# Varying a minibinder against CheW

The target was the chemotaxis protein CheW from Rhodoblastus sp.

Target sequence: MSFEPSRMSSEAPRAAANALDGYFSIKVADDVFGLPVTRVQTIFRIGPVTRAPGGPRDIVGLVNLRGKIVTAVSLRRRLGLKAEGDGPGSLAIGIEHAGEAFALLVDEIGDVLSLAPDTTVAPPPHIARGRAKFAAAYHRVAGTLMPLLNIDAVFDFTEDR

Starting binder sequence: QRLKEILEEMYKLFLEFFVAFIKEAMDKDGEEFNEEMDEFFEEFHELFDELEELVEREEKEGQ

In silico complex, binder last:
Amino acid sequence: MSFEPSRMSSEAPRAAANALDGYFSIKVADDVFGLPVTRVQTIFRIGPVTRAPGGPRDIVGLVNLRGKIVTAVSLRRRLGLKAEGDGPGSLAIGIEHAGEAFALLVDEIGDVLSLAPDTTVAPPPHIARGRAKFAAAYHRVAGTLMPLLNIDAVFDFTEDR
Amino acid sequence: QRLKEILEEMYKLFLEFFVAFIKEAMDKDGEEFNEEMDEFFEEFHELFDELEELVEREEKEGQ
């Protein structure tokens, strides 16, 4: 059996964007994901949460981000983990997706990542079903596997509604 | 190109400061933390926009 990587697109990444695409890690329980710094509007601790009954369970509610009301999404819940650390004081990353601002709840900020194109690796076999869609790519960093967070999948609730 | 390499190294140093600053600030109360993050990210995005513009100009002139 031979593995043949599929050509997803003929569009090459721009070299200047690669040079300025800084990454850092975030932690949720025992999971670590890479996240591009350019996608981060801010990092903040949430205040009061306005709950939205009947919404997707991974949405914690609405929070205030600099005077704007934004949807707070728990990465713990998206990954199928127990809902913990999702009240006032919780650490959140402000991220824009599809023209809308969100608060993504995470446990910790990790470290700066050095991701070069030659560290990209194929997705590992036998990934847990509920986690595979939340990784956009995989890199080998210092001998460990680093998934990059699939931001589009994290904020896509069409299946949950 | 030498200027592009210098700009990339400066950006890497900014990223290292970025993570260190966030981690050190996490001991502050939530309101103080939020104010510092808002100010930091506002300046960071301004610097990033300037660096991106300079890199794009260098790439065009290199052709």

All structures and binding outcomes described here were computed, not measured.

## 1. F18L and F48E

Together, F18L and F48E were predicted to favor binding. In the binder, Phe18 had packed against the target's Phe24 and Val37, and Phe48 against its Leu20 and Thr38. Both replacements only grazed the target, while binder Glu16 gained a contact with target Val112. These contacts do not readily explain the gain, but both substitutions were carried into the new parent.

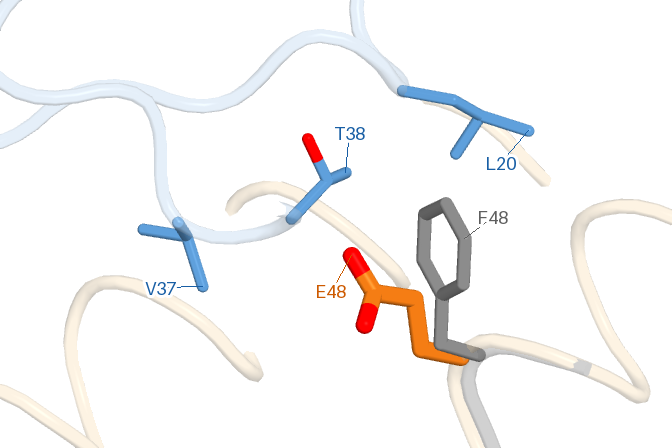
F48E near target Leu20, Val37 and Thr38, with the old side chain gray, the new one orange and the target's residues blue. Dashes in these pictures mark polar contacts in a single prediction; only those that persist from model to model count as bonds in the text.

## 2. E16Q and F33M

The E16Q/F33M candidate was expected to bind less tightly than the parent. Binder Gln16 let go of target Val112. Met33 kept the old phenylalanine's contacts with target Ile43, Phe44 and Arg45 but lost Leu91, and the pose shifted. A broad ring may fill that patch better than a flexible chain.

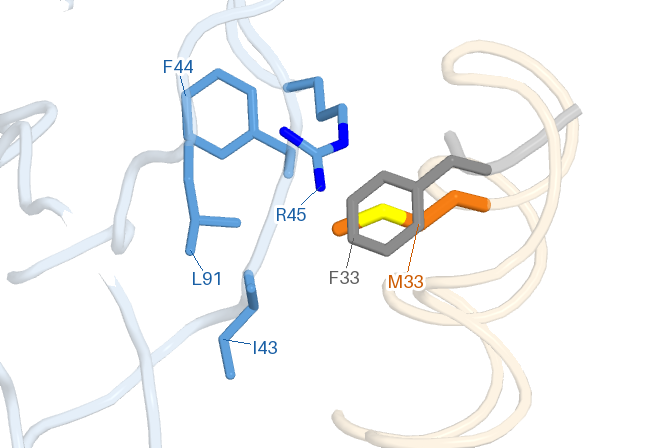
F33M with target Ile43, Phe44, Arg45 and Leu91.

## 3. N34Y and F41M

For N34Y with F41M, the prediction was a greatly impaired binder, with no reliable docking position. In the parent, Asn34 hydrogen-bonded to the backbone of target Arg45, and Phe41 lay across target Val40 through Ile43. Disturbing either grip on this strand could have been responsible.

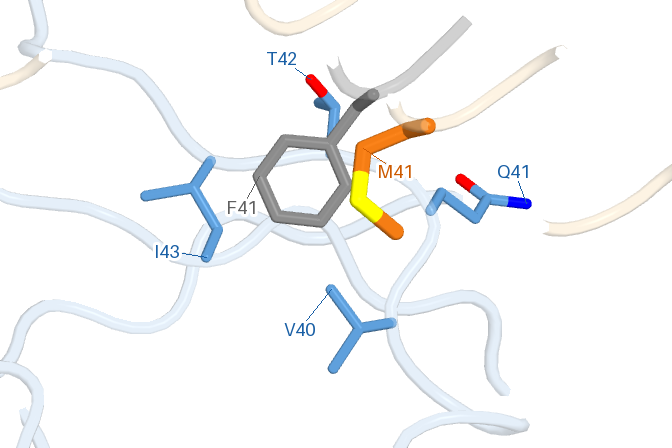
F41M with target Val40, Gln41, Thr42 and Ile43.

## 4. E8F and H45S

E8F and H45S strongly disfavored binding in the model. The binder's new Phe8 packed against target Ala19, but Ser45 lost the histidine's hydrogen bond to the backbone of target Val40. Serine is probably too short to reach it, and the added packing apparently did not compensate.

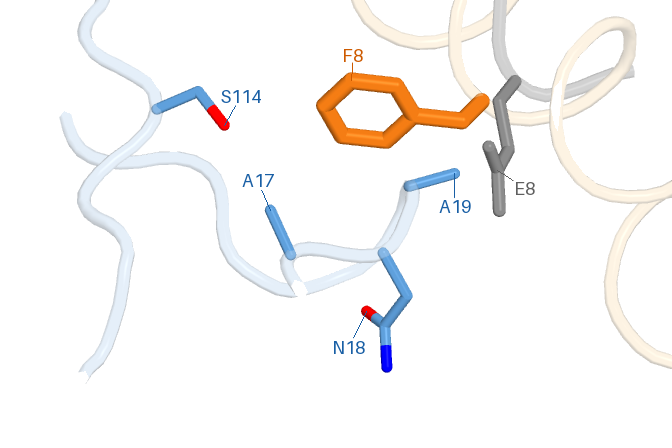
E8F with target Ala17, Asn18, Ala19 and Ser114.

## 5. Y11F and F41P

Predicted binding was far weaker for Y11F/F41P than for the parent, and no dependable complex emerged. Y11F removed only a hydroxyl from the ring resting on target Leu20 and Gly22. F41P seems the likelier culprit, since it removed a well-packed ring and put a helix breaker in the binder's second helix.

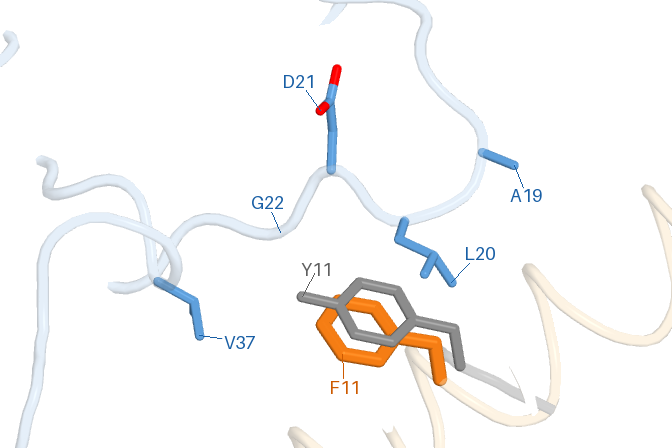
Y11F with target Ala19, Leu20, Asp21, Gly22 and Val37.

## 6. I22W and N34Y

I22W with N34Y gave a severely impaired binder by prediction, one that could not be placed with confidence. The parent's Ile22 sat against target Ile43 and Ile109, and its Asn34 against target Phe44. Large aromatic rings may have crowded either site.

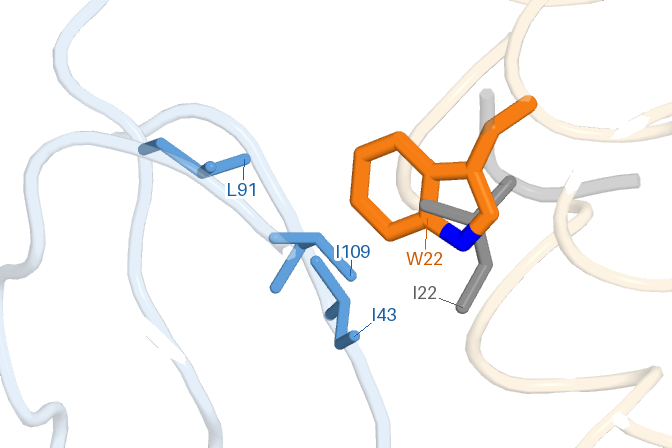
I22W laid onto the parent's pose, with target Ile43, Leu91 and Ile109.

## 7. F41S and H45Q

F41S and H45Q were computed to work heavily against binding, leaving the pose uncertain. A small polar serine could hardly replace binder Phe41's cover over the target strand. Glutamine can donate a hydrogen bond, but perhaps not with the geometry that binder His45 offered target Val40.

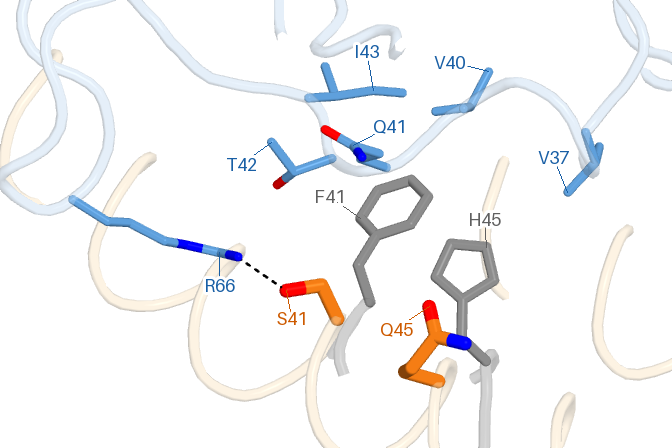
F41S and H45Q with target Val37, Val40, Gln41, Thr42, Ile43 and Arg66.

## 8. N34W and H45Y

The N34W/H45Y candidate was predicted to bind much less tightly than the parent and had no convincing pose. Both original side chains hydrogen-bonded to the target's backbone, at Arg45 and Val40 respectively. Bulkier rings would probably struggle to preserve such close, directional contacts.

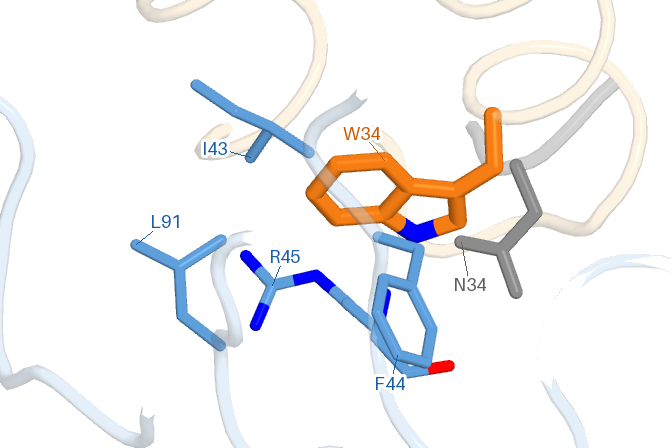
N34W laid onto the parent's pose, with target Ile43, Phe44, Arg45 and Leu91.

## 9. Y11K and D38E

With Y11K and D38E, the computed verdict was an impaired binder. Binder Lys11 traded packing on target Leu20 and Gly22 for a salt bridge with Asp21. Binder Glu38 still touched target Arg66 but lost the aspartate's hydrogen bond to Thr42. An exposed charge pair may be poor payment for lost aromatic packing.

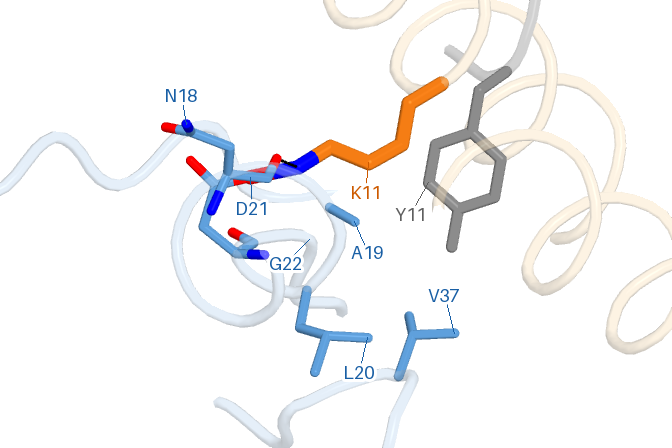
Y11K with target Asn18 through Gly22 and Val37.

## 10. L15Y and V19I

L15Y and V19I disfavored predicted binding. Binder Ile19 kept the valine's contacts with target Phe24 and Val112. Binder Tyr15 gained a hydrogen bond to the backbone of target Leu20 but lost Val112, suggesting that leucine fitted better among the target's Gly22, Val37 and Val112.

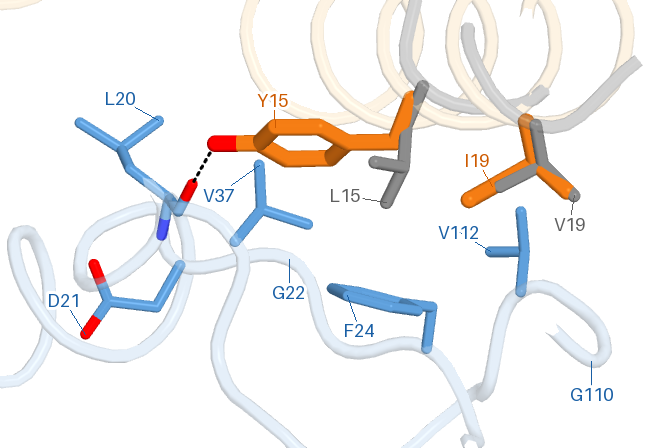
L15Y and V19I with target Leu20, Asp21, Gly22, Phe24, Val37, Gly110 and Val112.

## 11. E16D and E52L

The E16D/E52L candidate was expected to bind about as tightly as the parent. The shorter binder Asp16 only brushed target Val112, while Leu52 packed on target Leu20 just as the glutamate had. Extra hydrophobicity brought no evident benefit, and neither substitution was kept.

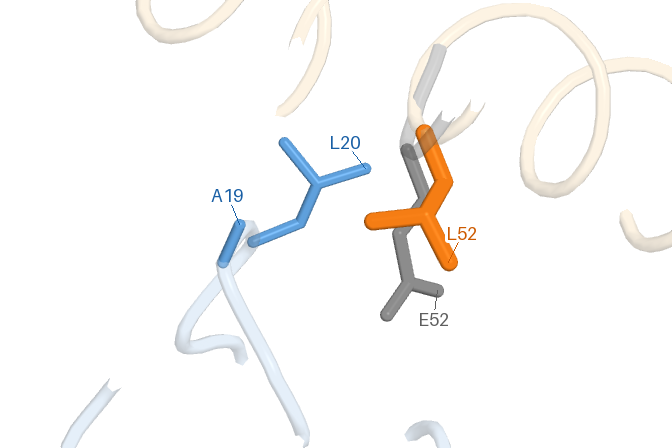
E52L with target Ala19 and Leu20.

## 12. D38A and V55I

D38A with V55I yielded an improved binder in the prediction. Binder Ala38 gave up the aspartate's hydrogen bond to target Thr42 but stayed against Arg66. Binder Ile55 packed on target Leu20, which valine had scarcely reached. That longer reach and alanine's preference for helices could each have helped. This candidate became the parent.

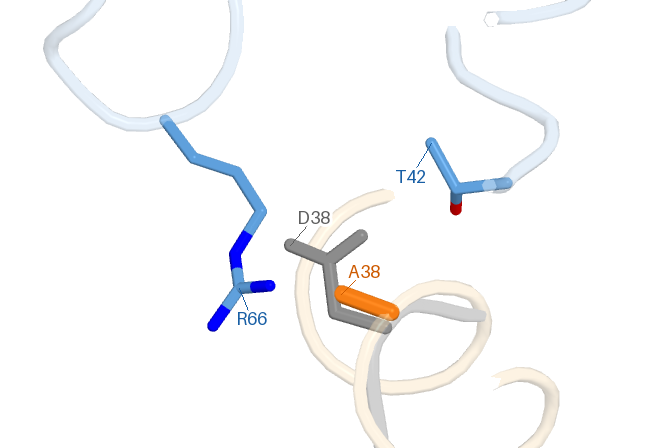
D38A with target Thr42 and Arg66, the old binder laid onto the new pose.

## 13. M37E and E48Q

M37E and E48Q were modelled as strongly unfavorable for binding, with no trustworthy pose. Binder Met37 had packed on target Ile43, whereas Glu48 had only skimmed target Leu20 and Thr38. Placing a charge against isoleucine was plausibly the greater cost.

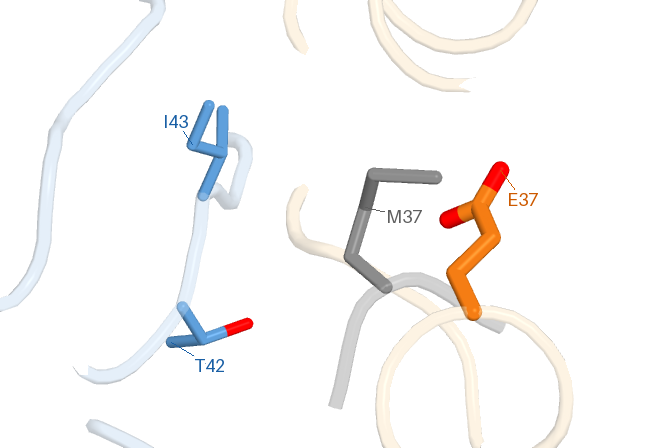
M37E laid onto the parent's pose, with target Thr42 and Ile43.

## 14. Y11R and E42Q

Y11R/E42Q was predicted to bind more weakly than the parent. Binder position 42 had no lasting target contact either way. Binder Arg11 engaged target Leu20 and Asp21 but lost the tyrosine's packing and backbone hydrogen bond at Gly22. As with lysine, a flexible cation seemed a poor stand-in for the ring.

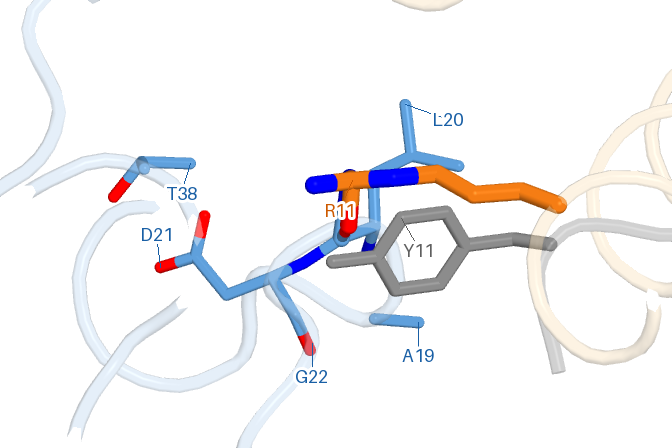
Y11R with target Ala19, Leu20, Asp21, Gly22 and Thr38.

## 15. F44Y and L51K

F44Y with L51K came out as a much poorer binder in the model. Binder Tyr44 still packed on target Val37, and Lys51 gained a hydrogen bond to target Leu20's backbone. However, binder Val19 and Glu52 lost packing, and Glu48 came near the like-charged target Asp21. Adding polar groups at this greasy patch may have unsettled it.

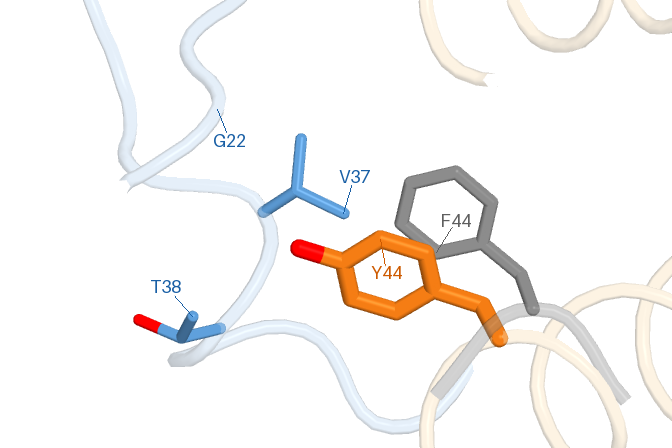
F44Y with target Gly22, Val37 and Thr38.

## 16. G30D and M37T

G30D and M37T favored binding, according to the prediction. Binder Asp30 formed a salt bridge with target Arg45, which glycine had hardly touched. Binder Thr37 exchanged methionine's packing on target Ile43 for a hydrogen bond to its backbone, something a small, neutral hydroxyl is well suited to. Either could explain the gain, and both passed into the new parent.

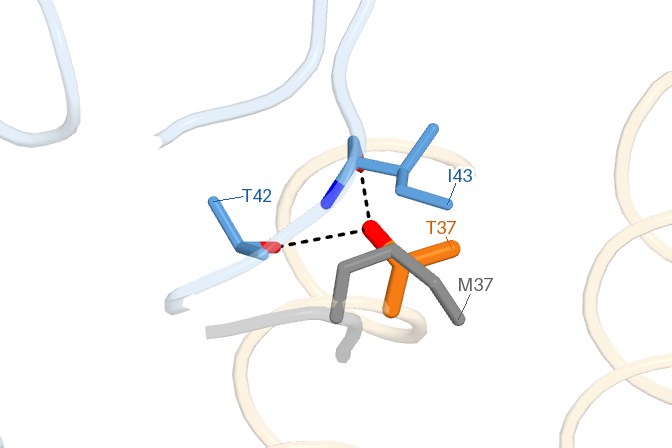
M37T with target Thr42 and Ile43.

## 17. E31D and E42D

Expected affinity for E31D/E42D was about level with the parent's. Binder position 31 stayed clear of the target, while Asp42 picked up a salt bridge with target Arg66. Water competes for exposed charges, which may be why this added little. The parent was retained.

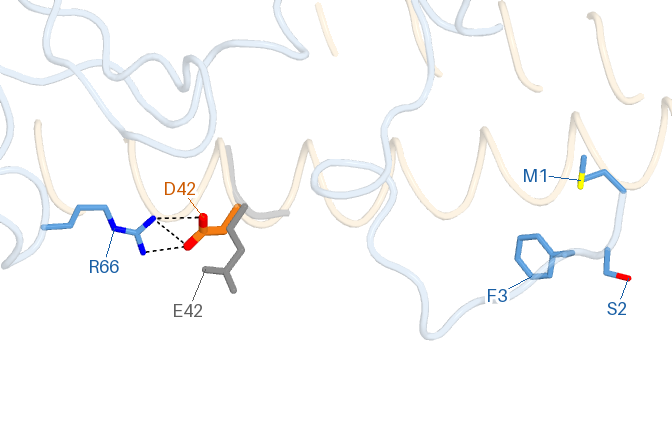
E42D with target Met1, Ser2, Phe3 and Arg66.

## 18. L15A and D49G

For L15A with D49G, the computed result was a badly impaired binder. Binder Ala15 lost target Gly22 and Val37 and only grazed Val112, probably leaving a gap. Binder Gly49 gave up a salt bridge with target Arg14 and may also have loosened its helix.

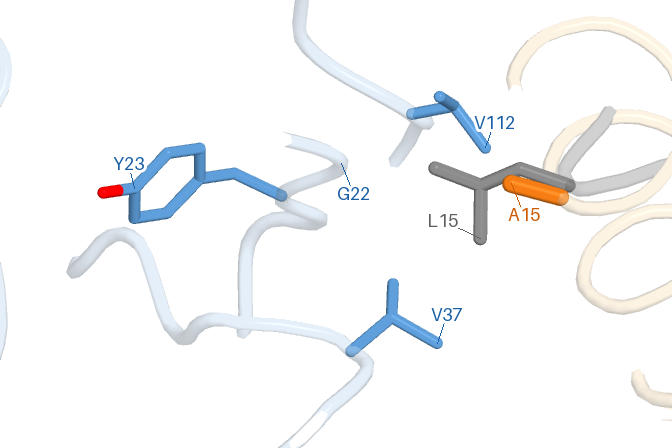
L15A with target Gly22, Tyr23, Val37 and Val112.

## 19. K12M and E48F

K12M and E48F were predicted to disfavor binding. Binder position 12 had little contact in either form. Restoring Phe48 recovered packing on target Leu20 and Thr38 but removed the salt bridge that the parent's Glu48 made with target Arg14. Together with the first candidate, this suggested that an acid suits the position better.

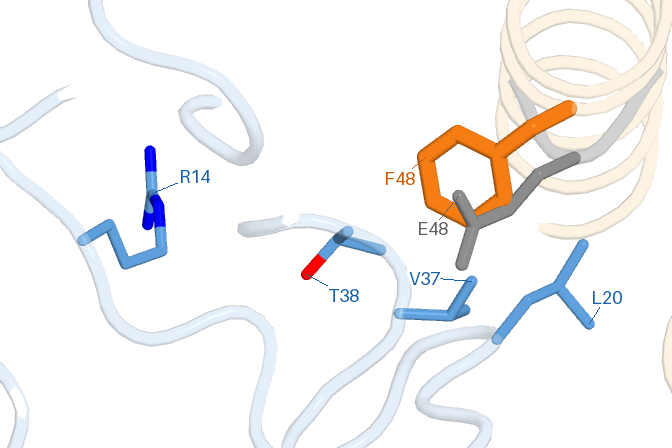
E48F with target Arg14, Leu20, Val37 and Thr38.

## What CheW wants from a binder

The best design was candidate 16, carrying F18L, G30D, M37T, D38A, F48E and V55I. Its interface was modelled with confidence, and its predicted binding was far better than the starting design's.

Final sequence: QRLKEILEEMYKLFLEFLVAFIKEAMDKDDEEFNEETAEFFEEFHELEDELEELIEREEKEGQ

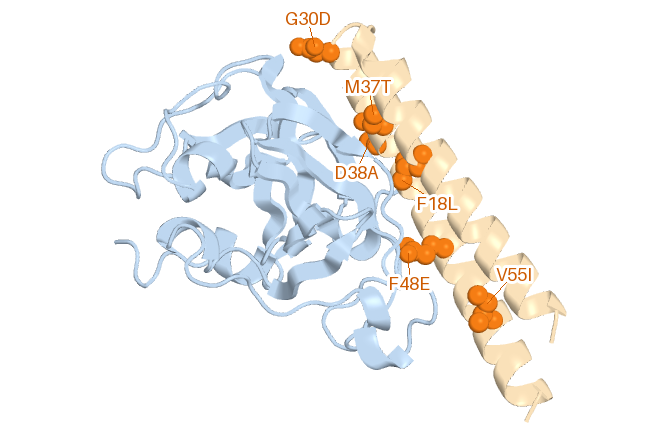
The whole final complex, with the target pale blue, the binder pale orange and side chains that differ from the start as orange spheres.

Because substitutions came in pairs, the preferences at single positions are inferences. On the binder's first helix, the predictions favor Tyr11 over the target's Leu20–Gly22 loop and a medium-sized hydrophobe, Leu15, between target Val37 and Val112.

On the second helix, they favor Phe33 and Phe41 covering the target's Val40–Arg45 stretch, with Asn34, Thr37 and His45 hydrogen-bonding to its backbone. Nonpolar Phe44 and Ile55 suit target Val37 and Leu20. Acids appear useful at binder position 30, facing target Arg45, and at 48 and 49, facing target Arg14.

The predictions argue against bulky rings at binder positions 22 and 34, replacing Phe41 or His45, and putting a charge at 11 or 37. A new salt bridge or hydrogen bond did not by itself ensure better predicted binding, especially when it came at the expense of existing packing.